# Side-chain replacements in a minibinder for phenylalanyl-tRNA synthetase

The target was phenylalanyl-tRNA synthetase subunit alpha from Flavobacteriaceae, possibly a single domain of it.

Target: MRKDIDIPEVTDVHIAIVREWNTEYEWFDWYAYVINERKLPIEMVMVVSKGSDGQRKTATMRHAFPVVGPRDSQKVELIQAEVLEFDNQFDLSFFCEGKLYDKSFRFPKGSVTEKTIGKLPLLEAKGAMAQ

Starting binder: QLKQISVRLSEEEDEIFDEFMRVAWRIAEYEGAEALLEYFEKVNKVLEAAEESGELNPKLIKLIKQFIELAQKRLKELQ

Here is the predicted structure of the unmutated complex.
Amino acid sequence: MRKDIDIPEVTDVHIAIVREWNTEYEWFDWYAYVINERKLPIEMVMVVSKGSDGQRKTATMRHAFPVVGPRDSQKVELIQAEVLEFDNQFDLSFFCEGKLYDKSFRFPKGSVTEKTIGKLPLLEAKGAMAQ
Amino acid sequence: QLKQISVRLSEEEDEIFDEFMRVAWRIAEYEGAEALLEYFEKVNKVLEAAEESGELNPKLIKLIKQFIELAQKRLKELQ
């Protein structure tokens, strides 16, 4: 058997924007999450968030998480509602099983709304999975 | 103790971190662990000088240092 060696695709690890109830203020907030559906921890996790509407840009935020446990999720950052009107990109990298994984996840402007969200793995709150 | 770090970076500062990561990854892939550790030692010396002079964002320095610590710990576990 021979196959050309492929660069591993990122599978079972997702970026989602989640509509989450804020019990302190009693309203819904939007949060970016990393969702690790793998049975192994992911390590040295980096998420870089960038938003743009073609002229304006959000600040580049870099988030580092030493580990996200197996079949677990990690809240990354609050997403202001007006930022959902931008094109948003999250660049994810992590190590798992001695391999480096790297993938860009995108949310087109206007694609994340209360009408477009649904069930997410490993979370009770609803949200949108990145494409 | 290693913790979550979240920092706001300028485009130039984020590019510095990206370049650091890209070089580290290439060394690990093509030259191996010993070369990577030597690179990390050189980077740490540069970061110490930059910290003293105030020429780099302290949060960027902290981010790079934590990345190095995590990678060094992981390399020890693989040996």

All structures and binding effects described here were computed, and none was measured experimentally.

## p.Val7Asp and p.Leu70Tyr

With these binder replacements, the complex was predicted to form far less readily than with the incumbent, the best design so far. No reliable pose emerged. Binder Val7 had hydrogen-bonded backbone to backbone with target Arg62, and Leu70 had packed against target Met44 and Pro66. Aspartate favors strands poorly and may have disturbed the pairing.

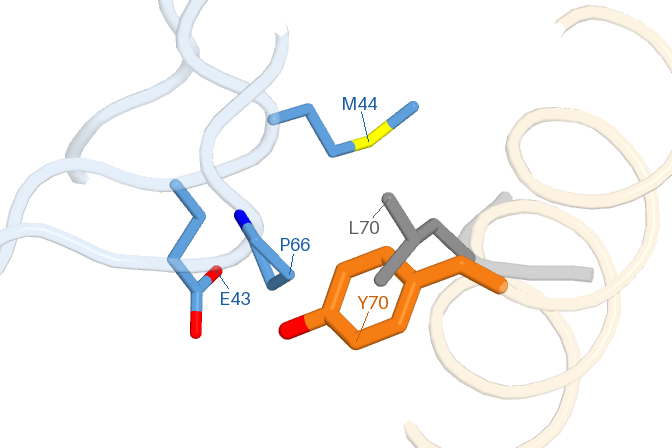
p.Leu70Tyr overlaid on the earlier pose near target Glu43, Met44 and Pro66, with old side chains gray, new ones orange and target residues blue. Each close-up shows one of several predicted models, with close polar atoms joined by dashes; some don't hold up in repeat predictions, and the text doesn't count them.

## p.Val7Trp and p.Arg8Ile

The predicted outcome of this trial was a large loss, with no dependable placement. Tryptophan may have crowded the binder's short strand, while isoleucine lacked the reach of Arg8, which had rested on target Ala59 and Met61.

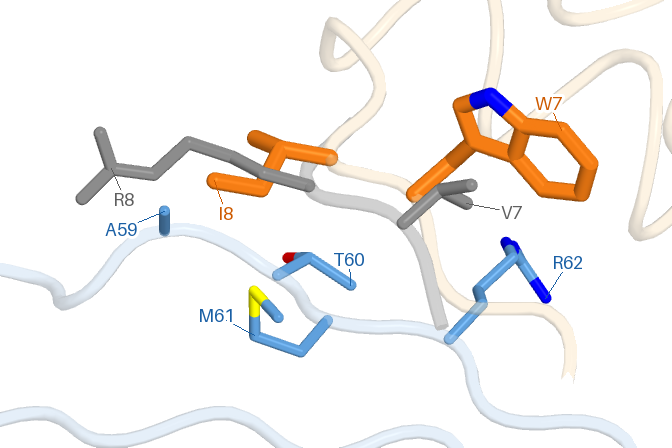
p.Val7Trp and p.Arg8Ile beside target Ala59 through Arg62.

## p.Asp18Ala, p.Gln66His, p.Phe67Met and p.Leu70Phe

This variant behaved as a severely compromised binder in the model, and its position was uncertain. Alanine could not preserve binder Asp18's salt bridge to target Arg62. The other replacements altered the third helix where it faced target Met44, Met46 and Pro66, so no single cause could be assigned.

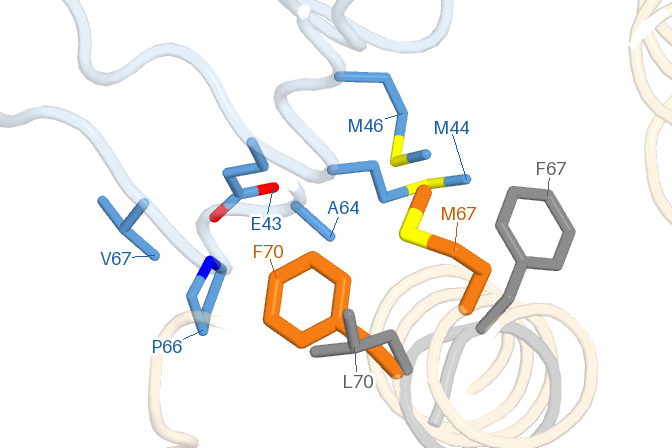
p.Leu70Phe and p.Phe67Met near target Met44, Met46 and Pro66.

## p.Asp18Asn and p.Phe67Arg

This variant was predicted to bind about as strongly as the incumbent, which was retained. Binder Asn18 exchanged the salt bridge to target Arg62 for a hydrogen bond. Binder Arg67 still packed against target Met44 and Met46 and added a hydrogen bond to the Met44 backbone. Its long aliphatic stem plausibly stood in for the ring.

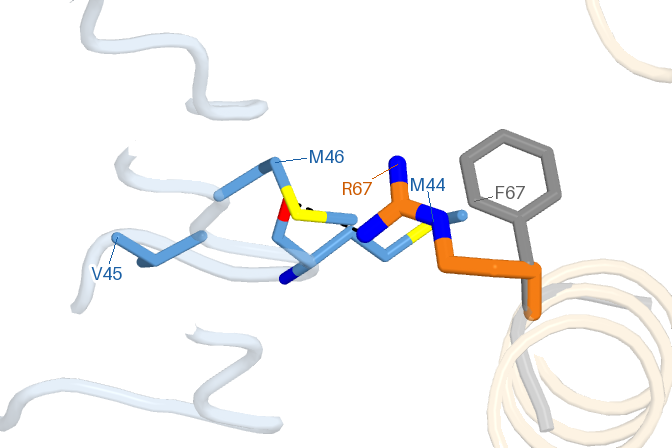
p.Phe67Arg beside target Met44, Val45 and Met46.

## p.Leu70Tyr and p.Ala71Ser

After these replacements, the modelled complex formed less readily. Binder Tyr70 hydrogen-bonded to target Glu43 and kept Met44 but left Pro66, while Ser71 lost alanine's light touch on target Met44. Binder Phe67 reached target Phe95, yet the new contacts apparently did not offset placing hydroxyls near a nonpolar patch.

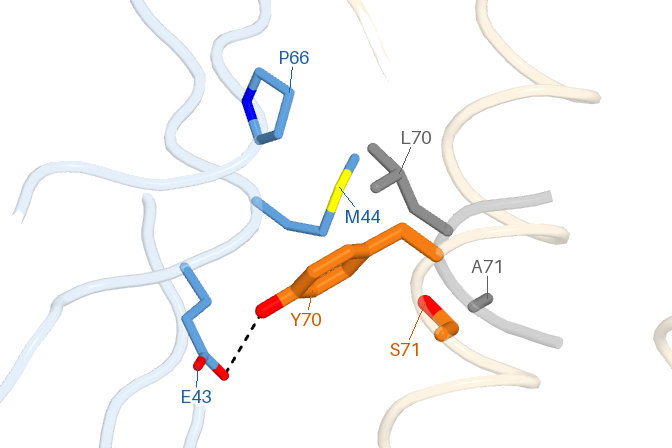
p.Leu70Tyr and p.Ala71Ser near target Glu43, Met44 and Pro66.

## p.Lys3Tyr and p.Leu70Ala

Relative to the incumbent, the computed outcome was a large loss, without a credible pose. Binder Lys3 had only grazed target Ala64 and Pro66. Alanine at binder position 70 was perhaps too short to cover target Met44, although the tyrosine could also have contributed.

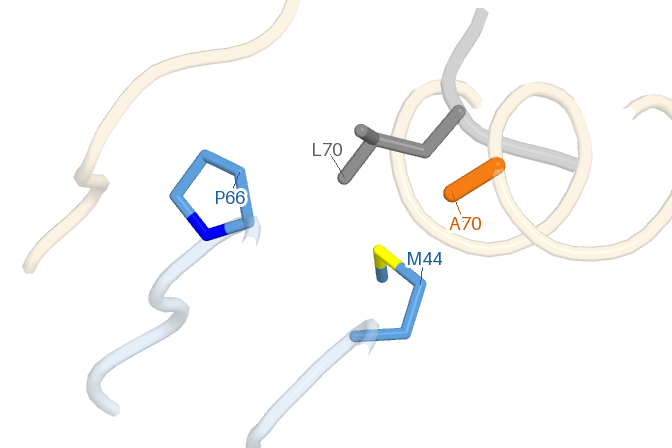
p.Leu70Ala opposite target Met44 and Pro66.

## p.Trp25Ile and p.Leu70Phe

This variant behaved as an improved binder in the prediction and became the incumbent. Binder Ile25 kept tryptophan's contact with target Leu100 and added target Ile5. Binder Phe70 retained target Met44 and traded Pro66 for Glu43 and Phe95. Binder Met21 and Phe67 also gained target Met46 and Phe95, respectively. Broader hydrophobic packing probably helped, though neither replacement was isolated.

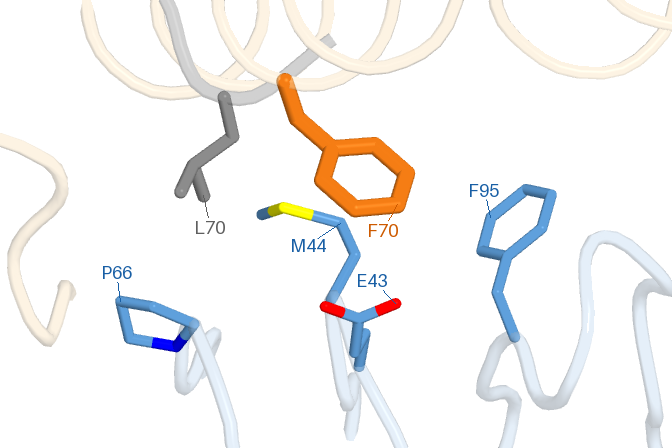
p.Leu70Phe among target Glu43, Met44, Pro66 and Phe95.

## p.Phe17Tyr

Predicted binding was about as strong as the incumbent's, and the replacement was not kept. Either ring, in the binder's first helix, packed against target Met46 and Arg62. The hydroxyl brought no new contact, and binder Met21 lost target Met46.

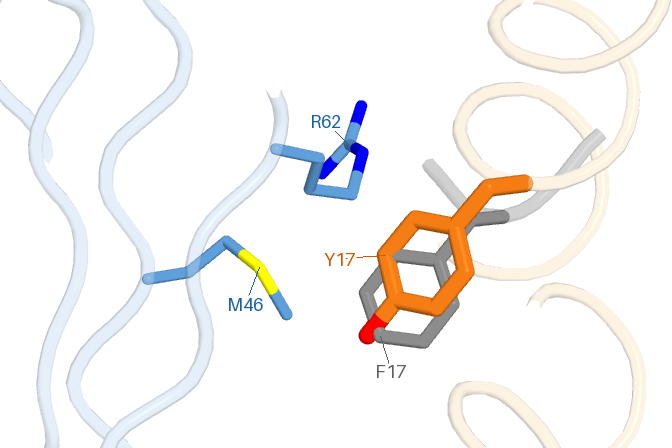
p.Phe17Tyr against target Met46 and Arg62.

## p.Lys3Val and p.Phe17Tyr

With this pair, the complex was predicted to form more readily, and both were carried forward. Binder Tyr17 made the same contacts as in the preceding trial, and Val3, like lysine, merely brushed target Ala64 and Pro66. Since tyrosine alone had been neutral, the gain seemed to require valine, but the contacts did not explain why.

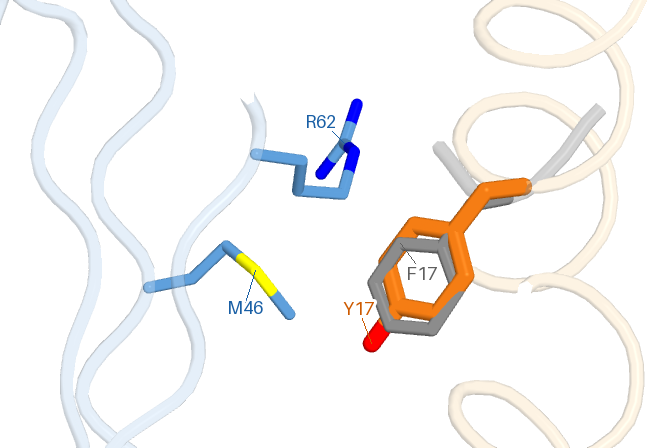
p.Phe17Tyr with target Met46 and Arg62.

## p.Leu63Met

The computed outcome was a gain, giving a new incumbent. Leucine in the binder's third helix had packed against target Arg62, whereas methionine also reached target Met46 and Ala64. Its longer, unbranched side chain probably followed the surface of the target's sheet more closely.

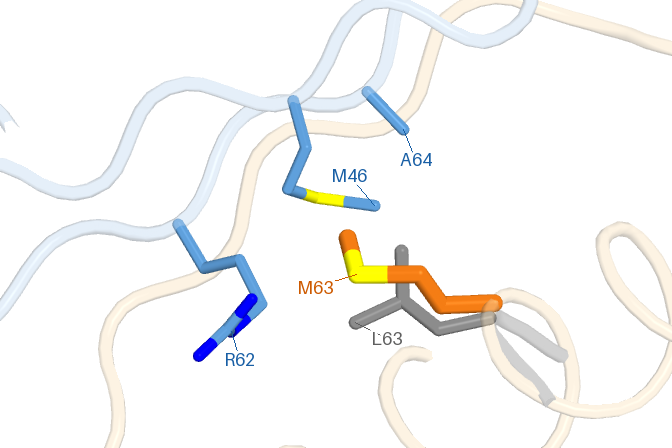
p.Leu63Met against target Met46, Arg62 and Ala64.

## p.Ile5Trp and p.Val7Met

This variant was modelled as a much weaker binder. The binder strand kept its backbone bonds to target Ala64 and Arg62, and Trp5 added packing on target Met46, Arg62 and Ala64. Despite further new contacts, binder Tyr17 lost target Met46, Met63 lost target Ala64, and Ile25 moved from target Leu100 to Asp102. The indole may have competed for space that the helices already filled well.

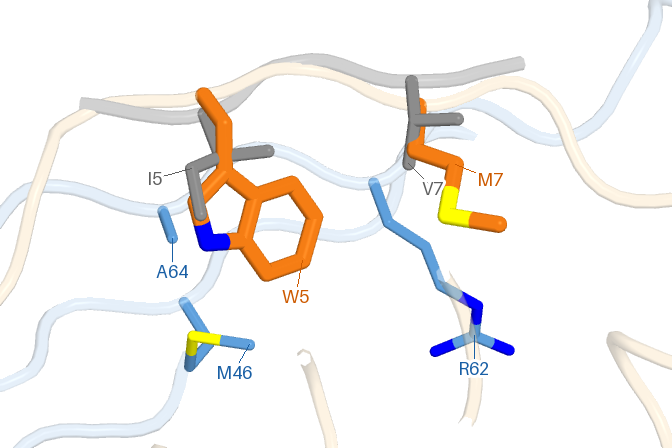
p.Ile5Trp and p.Val7Met beside target Met46, Arg62 and Ala64.

## p.Gln4Arg, p.Phe70Val, p.Ala71Gly and p.Leu75Ile

This variant was expected to bind more strongly than the incumbent and succeeded it. Binder Arg4 extended glutamine's packing on target Phe65 to Pro66. Binder Val70 kept only target Met44, while Gly71 and Ile75 newly skirted target Phe95.

Elsewhere, binder Leu2, Asp14 and Tyr17 gained packing on target Met44, Arg62 and Val48, respectively, while Leu9 lost its backbone bond to target Thr60. Smaller side chains may have let the third helix settle differently, but the credit belonged to the set.

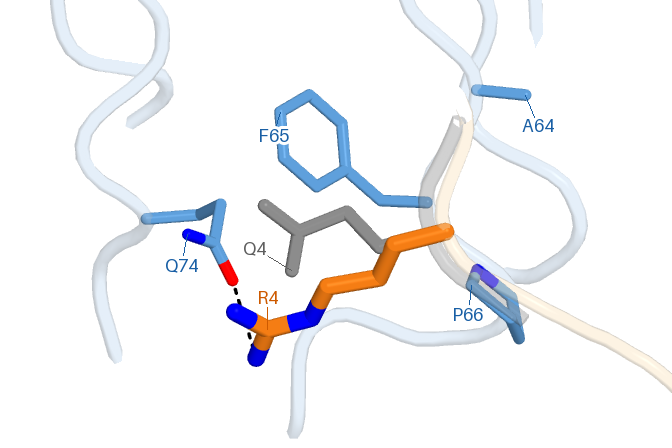
p.Gln4Arg near target Ala64, Phe65, Pro66 and Gln74.

## p.Glu29Lys and p.Glu55Lys

The modelled complex formed about as readily as before, so the incumbent stayed. Binder Lys29 kept its packing on target Ile7 and added a salt bridge to target Asp102, while binder position 55 remained outside the interface. Peripheral ion pairs often yield little because water competes for both charges.

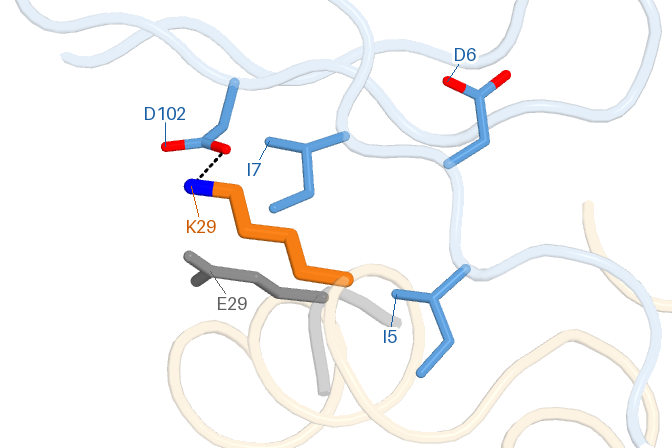
p.Glu29Lys near target Ile5, Ile7 and Asp102.

## p.Leu2Tyr and p.Ile64Leu

The predicted outcome was essentially a wash, and neither replacement was adopted. Binder Tyr2 covered target Met44 and Pro66 as leucine had, suggesting that this loop position accepted either shape. Binder position 64 made no lasting target contact with either side chain.

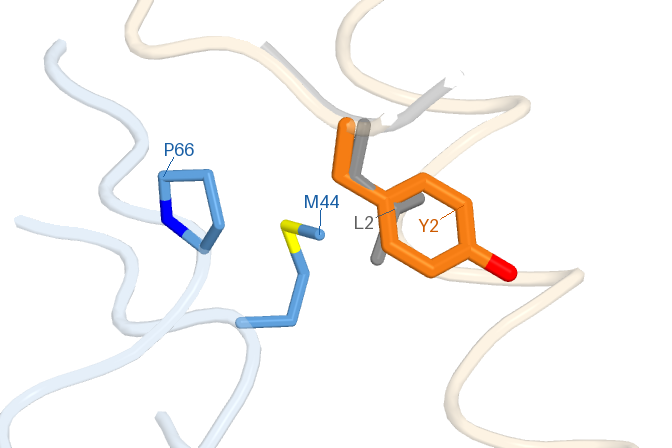
p.Leu2Tyr against target Met44 and Pro66.

## p.Ala28Ser

This variant behaved as a greatly compromised binder in the model. Binder Ala28 had lain just within reach of target Ile5, Ile7 and Leu100. Serine packed on target Leu100, as did binder Ile25, while binder Leu2 lost target Met44. A hydroxyl among nonpolar groups may have been costly to desolvate, and serine also favors helices less than alanine does.

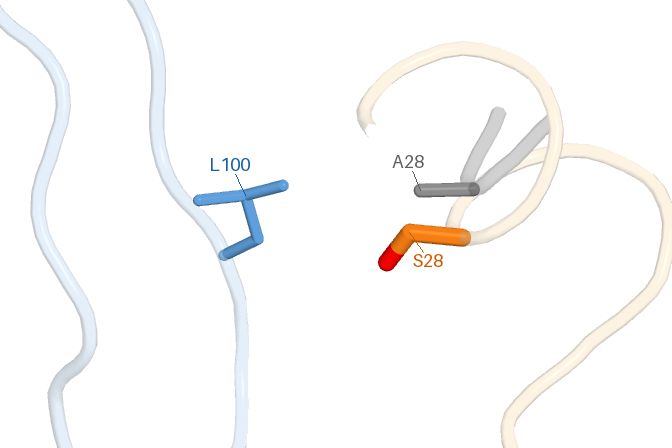
p.Ala28Ser beside target Leu100.

## p.Asp14Glu and p.Tyr17Arg

This variant was predicted to bind far less strongly than the incumbent and had no trustworthy pose. Binder Asp14 had formed a salt bridge with target Arg62, and Tyr17 had covered target Met46, Val48 and Arg62. Glutamate preserved the charge but lengthened the side chain, while the incoming arginine may have been repelled by the target's own.

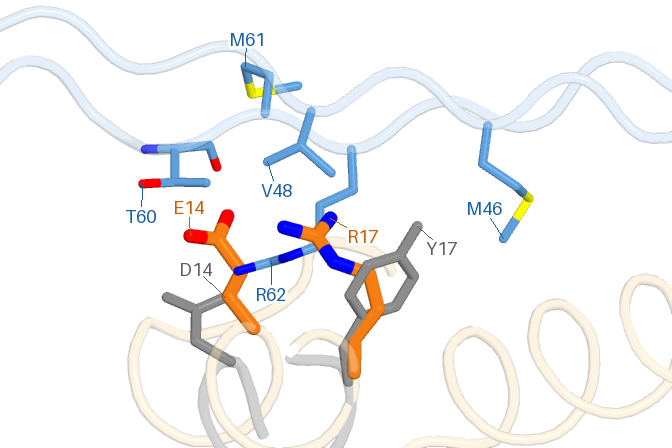
p.Tyr17Arg and p.Asp14Glu overlaid on the earlier pose near target Met46, Val48 and Arg62.

## p.Tyr17Phe and p.Asp18Asn

Upon these replacements, the computed complex formed far less readily. Binder Phe17 lost target Val48, and Asn18 reduced the salt bridge with target Arg62 to a hydrogen bond. Binder Asp14 gained a bridge to target Lys50 but stopped packing on target Arg62. Phe17 and Asn18 had both been tolerated in earlier designs, so their cost apparently depended on context.

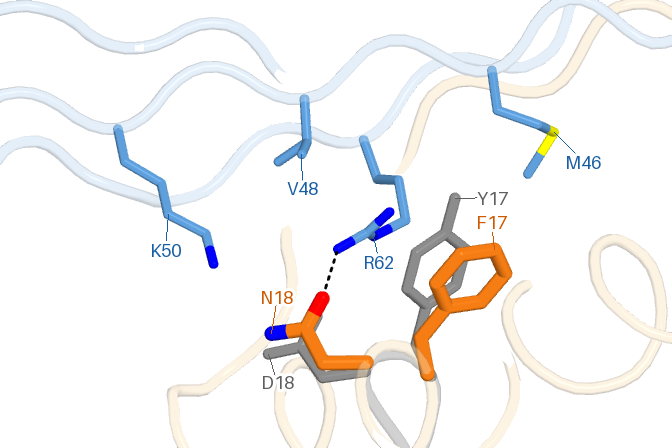
p.Tyr17Phe and p.Asp18Asn near target Met46, Val48, Lys50 and Arg62.

## p.Asp14Lys, p.Ile25Trp, p.Phe67Ile and p.Ile75Thr

The modelled outcome was a large loss, and the binder could not be placed reliably. Binder Lys14 reversed a charge facing target Arg62, and Ile67 removed a ring spanning target Met44, Met46, Phe95 and Leu100. Either was a plausible cause, as was added bulk at binder position 25 or polarity at 75.

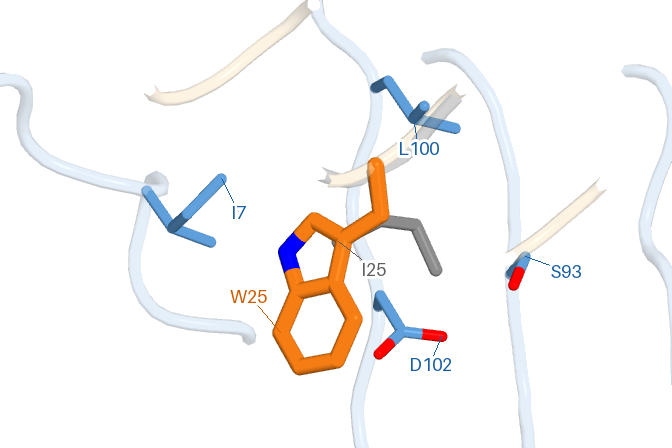
p.Ile25Trp overlaid on the earlier pose near target Ile7, Leu100 and Asp102.

## p.Asp14Ser and p.Arg74Trp

This variant behaved as a far poorer binder in the prediction. Binder Ser14 still hydrogen-bonded to target Arg62, but without charge, and Trp74 left target Glu43 to rest on target Gly98. Losing the salt bridges at both positions probably outweighed the new packing.

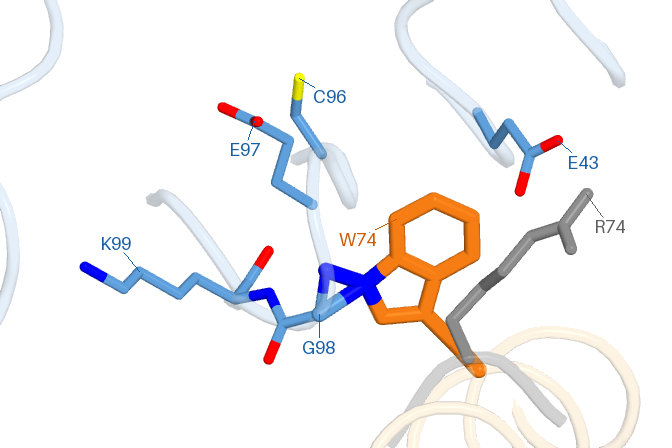
p.Arg74Trp near target Glu43, Glu97 and Gly98.

## The final design

The best design carried p.Lys3Val, p.Gln4Arg, p.Phe17Tyr, p.Trp25Ile, p.Leu63Met, p.Leu70Val, p.Ala71Gly and p.Leu75Ile. It was predicted to bind far better than the starting binder, with a confidently modelled interface.

Final binder: QLVRISVRLSEEEDEIYDEFMRVAIRIAEYEGAEALLEYFEKVNKVLEAAEESGELNPKLIKMIKQFIEVGQKRIKELQ

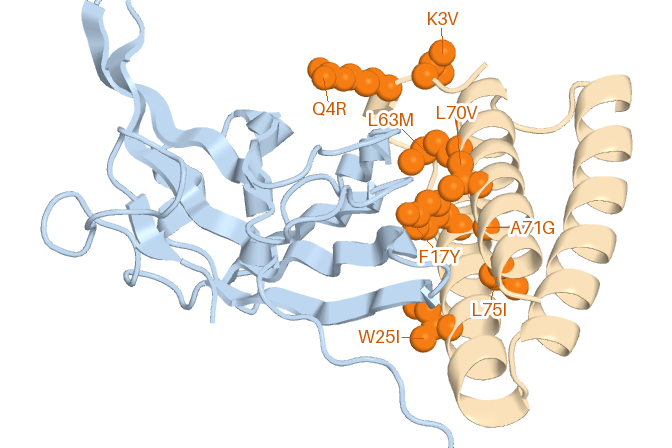
The final complex, with the target pale blue, the binder pale orange and the changed side chains as orange spheres.

## What the predictions favored

The predictions favored a binder strand paired with target Arg62 and Ala64, with compact, branched residues at binder positions 5 and 7. Target Arg62 was best served by aspartates at binder positions 14 and 18 and an aromatic ring at 17, and target Glu43 by binder Arg74.

The nonpolar surface around target Met44, Met46 and Phe95 suited flexible Met63, a large side chain at 67 and a hydrophobe such as valine at 70 on the binder. Near target Leu100, binder Ile25 and Ala28 were favored.

The changes to avoid, mostly inferred from combined replacements, were bulk or charge at the strand's hydrophobic positions, a hydroxyl at binder position 28, and loss of the charges facing target Arg62 and Glu43. Added contacts improved predicted binding only in some cases, and often accompanied the loss of established ones.